The target is the polyisoprenoid-binding protein YceI, from Burkholderiales.

Target sequence: MLRNCLLLLLAACSLTATAADKYLVDQEHTFSNFEYKHWGLSLQRGRFDKNSGSIELDMENKTGSLQIAIEAESINTGSDTFNKILRSPSFFNIEKYPKITFQSNKMVFNEDKLVQVEGDLTIKDVTRKVVVDITQFECRFMILYLKRACGANGNTKILRSDYGVGRYVPFVSDEVTLSFSVEAIKE

Starting binder sequence: SNMTFAEVRQGLQELLAKAIAMKKISSYKDDVQELIDETRSNLAELDRVEKSGKSPSEVQKKLEAILLV

Computed backbone of the complex, before any changes:
């Protein structure tokens, strides 16, 4: 009787979940893109060049979390003049708000494929929940790194006016498509 | 490129007309009103700059910034 109770206790203790794997964002292969309509003429695109953070993935339990920081000053429209305007108090006000952040602990999987990430997007002093649709997700061992790496593409839509960067709506569209390319390397 | 006072004024007047027309149909009425007010302020500044004998360049930059964004 005591031996059987001890075996049950040991089995219960051995049911602890495996630790999530930690991945660090590869800044060289990670970009946050935005796309909007400009005066009814065209879709215009820009990006933030400097993106960092960490991602925890538990592929066995189909869970994970992430913390992403985007350097607001890294905004790149291809125009030095436009970049300067966007960094100003009229838009991103980078002196006061140097970082854009995205934090999540809600990842949705279909089998072993990440399909959605829900989290809090903070731009300036505004935080709102957004859902990022994942359109590409792959993990593999990378011989060049001698480490496991994961990559993903995702997109979502926001309204600029929700975040205090909506100057000139609707002539410059309120709706912005955000598109992300993320690569991360296992620690 | 450098613009004349007449060219900057015409650009601002065309922008103002577009914004007034948009306010009639847009759900973004408050945001469009802000552009109307900014454009009227820029037209008033252009008049002051012209009277003082200065170039239109500062007001031209404001017009170009609106159109660039």
């Amino acid at each position: 009787m005591l031996r059987n109770c001890l075996l049950l206790l040991l089995a219960a203790c051995s049911l602890t979940a495996t630790a999530a794997d930690k991945y660090l964002v590869d800044q060289e292969h990670t970009f946050s893109n935005f796309e909007y309509k400009h005066w009814g003429l065209s879709l215009q695109r820009g990006r933030f060049d400097k993106n960092s953070g960490s991602i925890e993935l538990d592929m066995e339990n189909k869970t994970g979390s992430l913390q992403i920081a985007i350097e607001a000053e890294s905004i790149n429209t291809g125009s030095d003049t436009f970049n300067k305007i966007l960094r100003s108090p009229s838009f991103f006000n980078i002196e006061k708000y140097p970082k854009i952040t995205f934090q999540s602990n809600k990842m949705v999987f279909n089998e072993d494929k990440l399909v959605q990430v829900e989290g809090d997007l903070t731009i300036k002093d505004v935080t709102r929940k957004v859902v990022v649709d994942i359109t590409q997700f792959e993990c593999r061992f990378m011989i060049l790194y001698l480490k496991r790496a994961c990559g993903a593409n995702g997109n979502t839509k926001i309204l600029r006016s929700d975040y205090g960067v909506g100057r000139y709506v609707p002539f410059v569209s309120d709706e912005v498509t955000l598109s992300f390319s993320v690569e991360a390397i296992k620690e | 490129s450098n613009m004349t006072f007449a060219e900057v004024r015409q650009g601002l007047q065309e922008l103002l007309a577009k914004a007034i027309a948009m306010k009639k149909i847009s759900s973004y009425k408050d945001d469009v009103q802000e552009l109307i007010d900014e454009t009227r302020s820029n037209l008033a500044e252009l008049d002051r700059v012209e009277k003082s004998g200065k170039s239109p360049s500062e007001v031209q930059k404001k017009l170009e910034a609106i159109l660039l964004v």

Every structure and every effect on binding described here was predicted by computation, and none was measured.

## Variant 1: A19M

Ala19, in the binder's first helix, only grazed the target's Phe171. Replacing it with methionine was predicted to destabilize the complex, so the starting design remained the running best.

Met19 did pack against Phe171, but the binder's second helix paid a price: Asp31 lost contact with the target's Val169, and Glu38 lost its hydrogen bond to the target's Tyr168. The longer side chain probably needed more room than was available and shifted the surrounding fit.

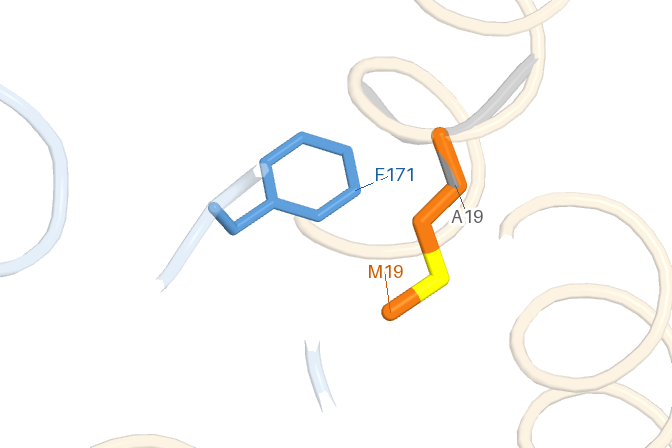
A19M beside the target's Phe171, with the old side chain in gray, the new one in orange and the target in blue. Dashes in these pictures mark polar contacts in a single prediction; a bond that most other predictions lack is treated as absent in the text.

## Variant 2: E38T

In the binder's second helix, Glu38 formed a salt bridge with the target's Arg167 and a hydrogen bond with Tyr168. The predicted effect of threonine here was a less stable complex, and glutamate was kept.

Thr38 made no lasting contact with the target. Threonine can form hydrogen bonds, but it is short and uncharged, so it probably could neither reach the tyrosine nor replace the attraction to the arginine.

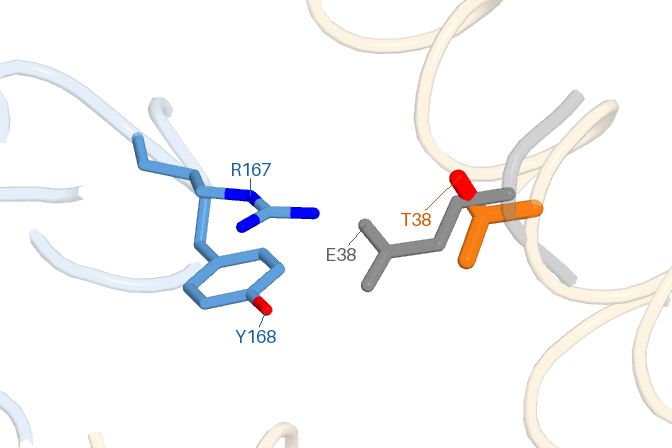
E38T with the target's Arg167 and Tyr168.

## Variant 3: Y28F + I66Y + V69I

The binder's Tyr28, in the loop after the first helix, lay against the target's Val169, Pro170 and Asp174 and hydrogen-bonded to that aspartate. Ile66, in the third helix, touched the target's Tyr168, while the terminal Val69 nestled among Phe82, Ile85, Phe91 and Tyr168. Together, the swaps were predicted to destabilize the complex severely, and they were dropped.

The variant could not be placed reliably on the target, so its contacts are unknown. Phenylalanine lacks the hydroxyl that presumably bonded to Asp174, and the other swaps added bulk near Tyr168. Any of these changes could have contributed.

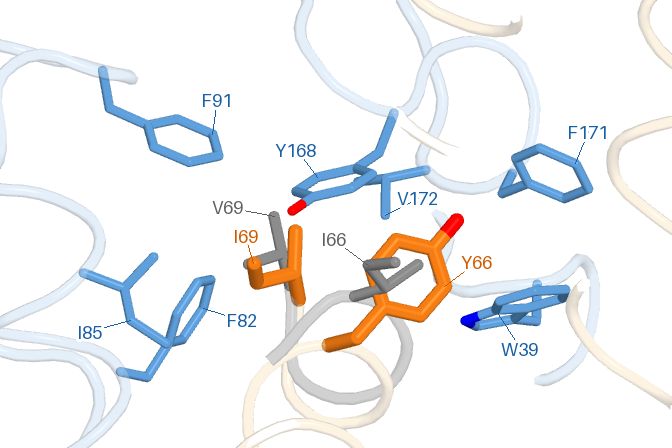
V69I and I66Y among target residues including Phe82, Ile85, Phe91 and Tyr168.

## Variant 4: D31Y

Asp31, in the binder's second helix, touched only Val169 of the target. With tyrosine in its place, the complex was predicted to be more stable, and this variant became the running best.

Tyr31 kept the contact with Val169 and extended across the target's Ser161, Gly166 and Arg167. A short, charged aspartate is a poor partner for valine. The broad aromatic ring probably covered this surface better, helped by the absence of a side chain on Gly166.

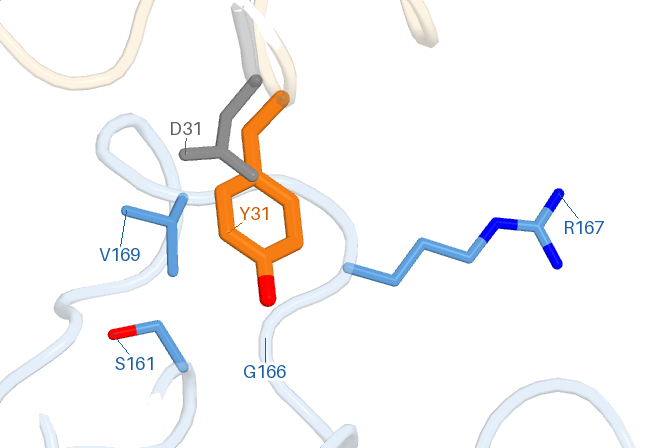
D31Y with the target's Ser161, Gly166, Arg167 and Val169.

## Variant 5: K18H + I66L + L67Y

In the running best, Lys18 of the first helix just brushed the target's Phe171. In the third helix, Ile66 rested on the target's Tyr168, and Leu67 packed against Trp39 while its backbone hydrogen-bonded to His38. This combination was predicted to destabilize the complex and was not retained.

His18 packed against Phe171, and Leu66 touched both Trp39 and Tyr168. Tyr67 preserved the backbone bond but no longer lay against Trp39. Leu66 and Tyr67 may have competed for space near the tryptophan, although the contacts do not single out a cause.

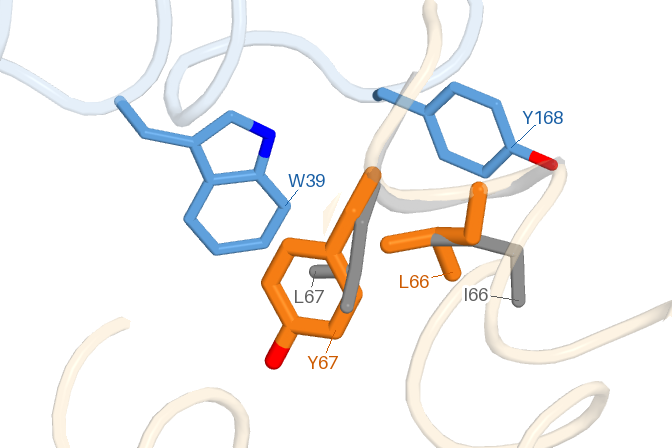
L67Y and I66L near the target's Trp39 and Tyr168.

## Variant 6: Y31E + L35V + V69A

The binder's Tyr31 covered the target's Ser161, Gly166, Arg167 and Val169. One helical turn along, Leu35 bridged the target's Tyr168 and Phe171, and at the chain's end Val69 touched Phe82, Ile85, Phe91 and Tyr168. A large loss of complex stability was predicted for these swaps, leaving the running best unchanged.

Glu31 only skimmed Ser161 and Val169, Val35 lost Phe171, and Ala69 lost Phe82 and Ile85. Some contacts appeared elsewhere, including the binder's Leu68 against Ile85, but evidently did not compensate. Each swap removed nonpolar surface, and the combined loss of packing is the likely explanation.

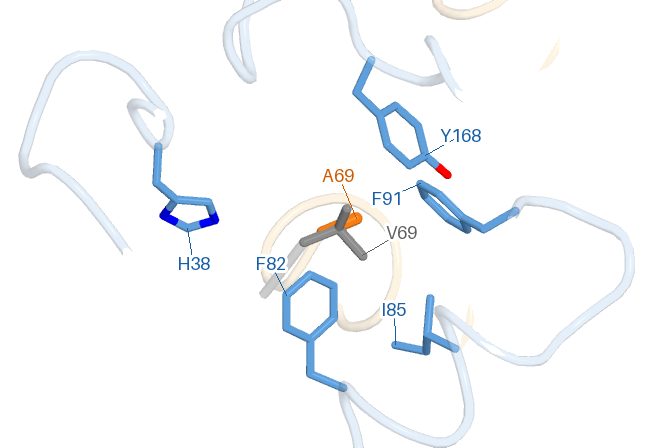
V69A with the target's His38, Phe82, Ile85, Phe91 and Tyr168.

## Variant 7: Y31L + N42L + P56N

Here the binder's Tyr31, which spanned the target's Ser161, Gly166, Arg167 and Val169, was changed along with Asn42 in the second helix and Pro56 in the third. Neither of those two had a persistent target contact. The variant was predicted to destabilize the complex and was set aside.

Leu31 reached only Val169, while Leu42 and Asn56 remained out of contact. The reduced coverage suggests that position 31 benefited from a broad ring more than from hydrophobicity alone. However, the other swaps could have affected the binder's own fold.

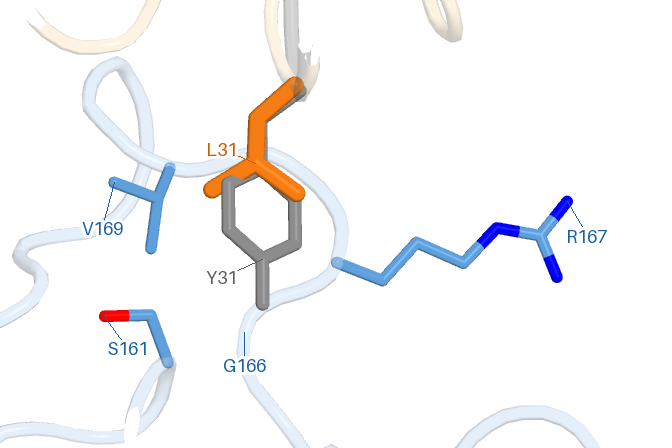
Y31L with the target's Ser161, Gly166, Arg167 and Val169.

## Variant 8: M22F

Met22, in the binder's first helix, lay against the target's Pro170 and Phe171. Phenylalanine at this position was predicted to destabilize the complex sharply, so methionine stayed.

Phe22 touched the same residues, and the binder's Val69 gained a backbone hydrogen bond to the target's His38. Yet the binder's Leu15 and Leu67 both lost their packing against the target's Trp39. Methionine can bend to fit a gap, whereas the rigid ring may have tilted the binder away from the tryptophan.

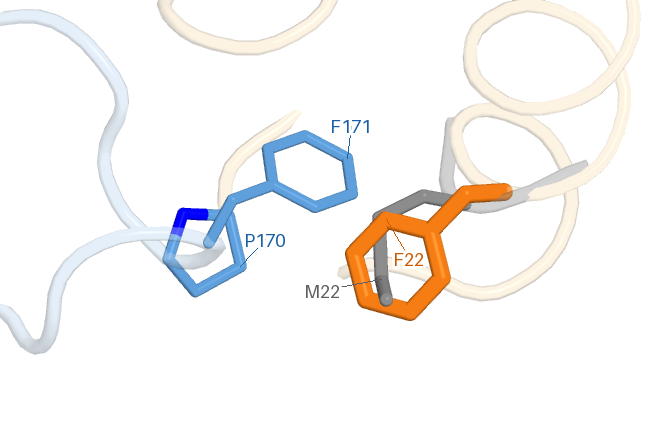
M22F against the target's Pro170 and Phe171.

## Variant 9: D30K

Asp30, in the binder's second helix, had no regular contact with the target. Reversing its charge with lysine left the predicted stability of the complex essentially unchanged, and the swap was not adopted.

Lys30 did not engage the target either. Although next to Tyr31 in sequence, this position probably faced solvent, where either charge could be accommodated.

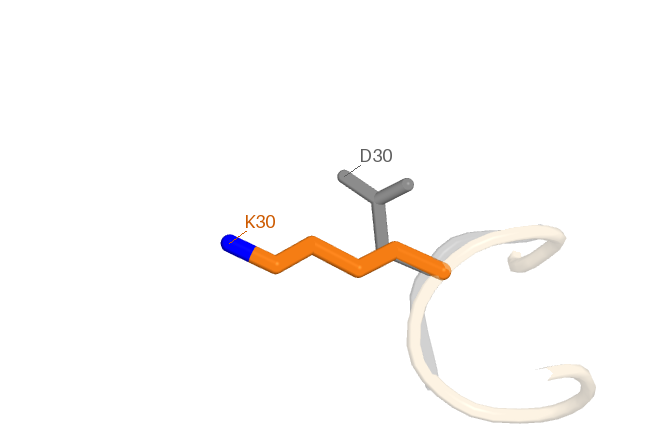
D30K, with no target residue close enough to be drawn.

## Variant 10: K18A + A19L + E38M

The binder's Lys18 and Ala19 each lightly touched the target's Phe171, while Glu38 made its salt bridge to Arg167 and hydrogen bond to Tyr168. These swaps were predicted to destabilize the complex greatly, and none was carried forward.

No dependable binding arrangement emerged. Methionine cannot supply glutamate's charge, and leucine added bulk at position 19. Both changes echoed earlier unfavorable swaps, but their shares of the effect, and that of Ala18, could not be separated.

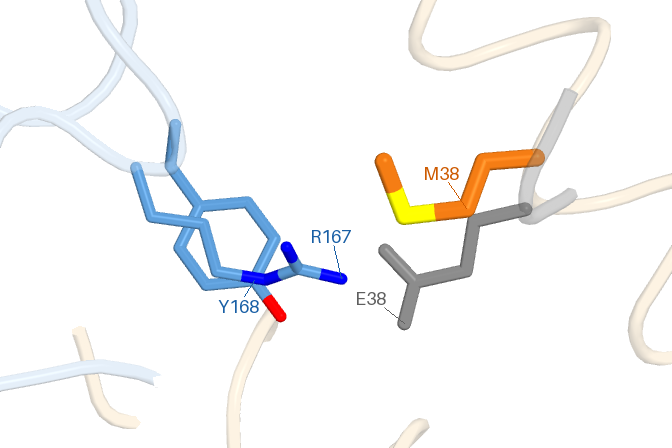
E38M with the target's Arg167 and Tyr168.

## Variant 11: L68M

Leu68, at the end of the binder's third helix, packed against the target's Thr81 and Phe82. Methionine was predicted neither to stabilize nor to destabilize the complex appreciably, so the running best kept its leucine.

Met68 held both contacts and formed a backbone hydrogen bond to the target's His38, as Leu68 had in the starting design. These nonpolar side chains are similar in size and apparently served the site about equally well.

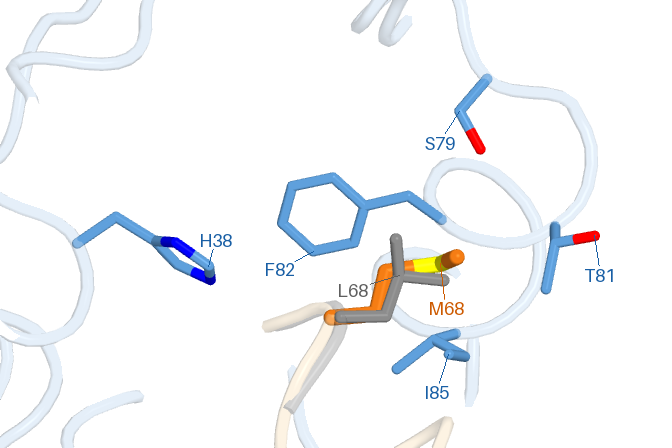
L68M with the target's His38, Ser79, Thr81, Phe82 and Ile85.

## Variant 12: A19Q

This swap returned to the binder's Ala19, at the edge of the target's Phe171. The prediction for glutamine was a strongly destabilized complex, and alanine was retained.

The model gave no trustworthy placement from which to read contacts. Still, nonpolar methionine and polar glutamine had now each fared worse than alanine as single swaps, suggesting that size was a shared problem. Confining a polar amide in a tight space may have added a further cost.

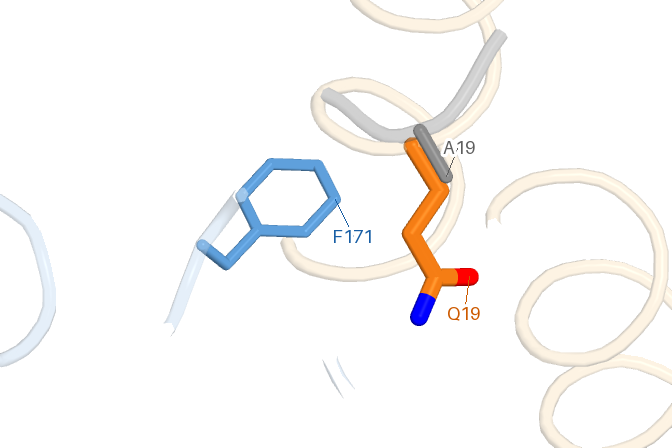
A19Q beside the target's Phe171.

## Variant 13: S26L + Y28I + L67Y

In the binder's loop, Ser26 grazed the target's Pro170, and Tyr28 packed against Val169, Pro170 and Asp174, hydrogen-bonding to the last. In the third helix, Leu67 touched the target's Trp39 and made a backbone bond to His38. The combination was predicted to destabilize the complex substantially and was discarded.

The binder's position on the target was too uncertain to assign contacts. Isoleucine offers neither a ring nor a hydroxyl, so the loss of Tyr28 is a plausible cause. As in variant 3, though, the accompanying swaps prevented a firm attribution.

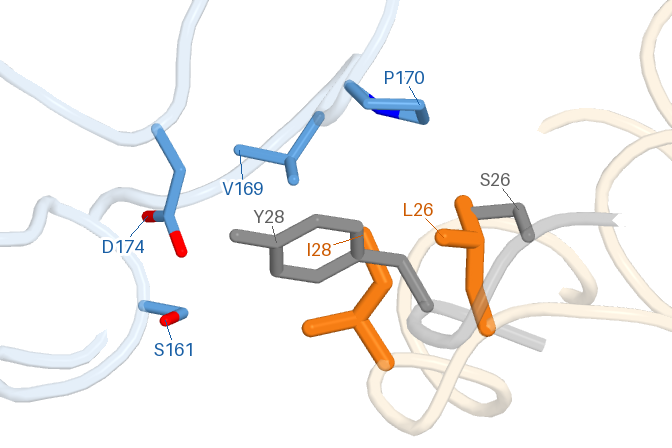
Y28I and S26L near the target's Ser161, Val169, Pro170 and Asp174.

## Variant 14: K18E + A65N + L67Y

The binder's Lys18 made only glancing contact with the target's Phe171, as did Ala65, in the third helix, with Ile85. Leu67 rested against the target's Trp39, with its backbone bonded to His38. These swaps were predicted to stabilize the complex, and all joined Tyr31 in the new running best.

Glu18 packed against Phe171, and Asn65 against Ile85. Tyr67 kept the backbone bond and, unlike in variant 5, also lay against Trp39, perhaps because its neighbor was still isoleucine. Closer packing at these sites may explain the gain, but no swap was tested alone. Tyr67 had also appeared in two unfavorable combinations, so its value remained uncertain.

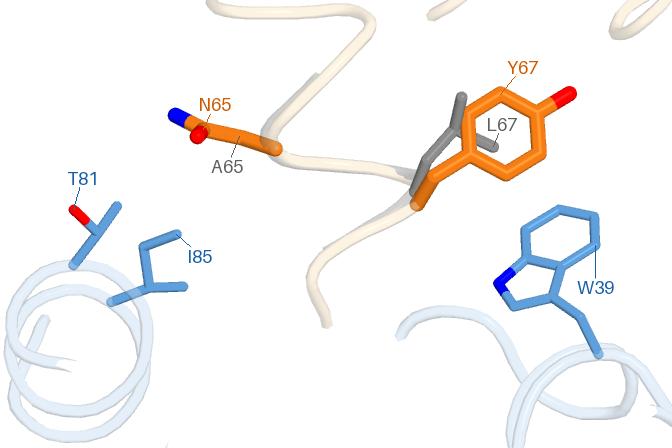
L67Y and A65N with the target's Trp39, Thr81 and Ile85.

## Variant 15: L35Y

Leu35, in the binder's second helix, sat against the target's Tyr168 and Phe171. Introducing tyrosine was predicted to destabilize the complex markedly, and leucine was kept.

Tyr35 retained both contacts and also reached the target's Trp39. At the binder's C-terminus, however, Leu68 lost the target's Phe82 and Val69 lost Ile85. The larger ring probably acted as a wedge, lifting the end of the binder off the target.

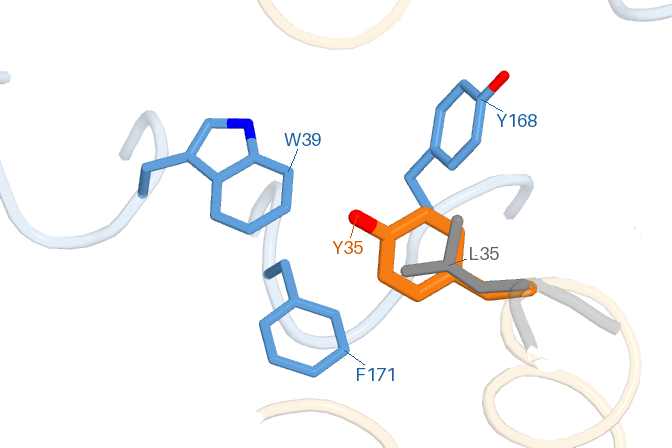
L35Y among the target's Trp39, Tyr168 and Phe171.

## The final design

The best design overall was variant 14, which differed from the start by K18E + D31Y + A65N + L67Y. Its complex was predicted to be far more stable than the starting one, and its interface was modelled with confidence.

Final binder sequence: SNMTFAEVRQGLQELLAEAIAMKKISSYKDYVQELIDETRSNLAELDRVEKSGKSPSEVQKKLENIYLV

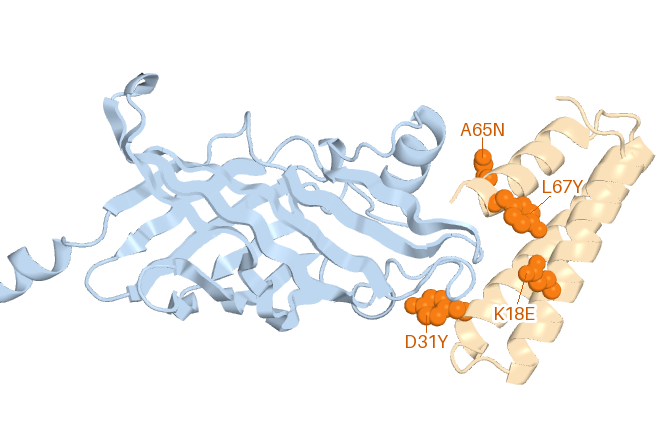
The whole final complex, with the target in pale blue, the binder in pale orange and the side chains that differ from the start as orange spheres.

## What the target wants from a binder

The predictions favored a binder that covered the target's loop from Gly166 to Asp174 with well-fitted side chains. The clearest preferences were an aromatic ring at binder position 31, over Ser161, Gly166 and Val169, and glutamate at 38, paired with Arg167 and Tyr168. Flexible methionine at 22 and medium-sized leucine at 35 suited the surface around Phe171. Tyrosine at 28 supplied packing and a hydrogen bond to Asp174, although it was only ever replaced in combinations.

The binder's C-terminus carried most of the remaining interface. The favored arrangement had nonpolar residues at 66, 68 and 69 against the target's Tyr168, Thr81, Phe82, Ile85 and Phe91, with leucine or methionine serving at 68. The backbone at 67 bonded to His38, while its side chain joined the binder's Leu15 against Trp39. Glu18, Asn65 and Tyr67 were supported only as a set, and either charge was tolerated at 30.

The predictions argued against enlarging Ala19, placing aromatic rings at 22 or 35, giving up the glutamate at 38, or trimming several packing residues at once. Added bulk was favored where it appeared to cover open target surface, and disfavored where it cost contacts elsewhere.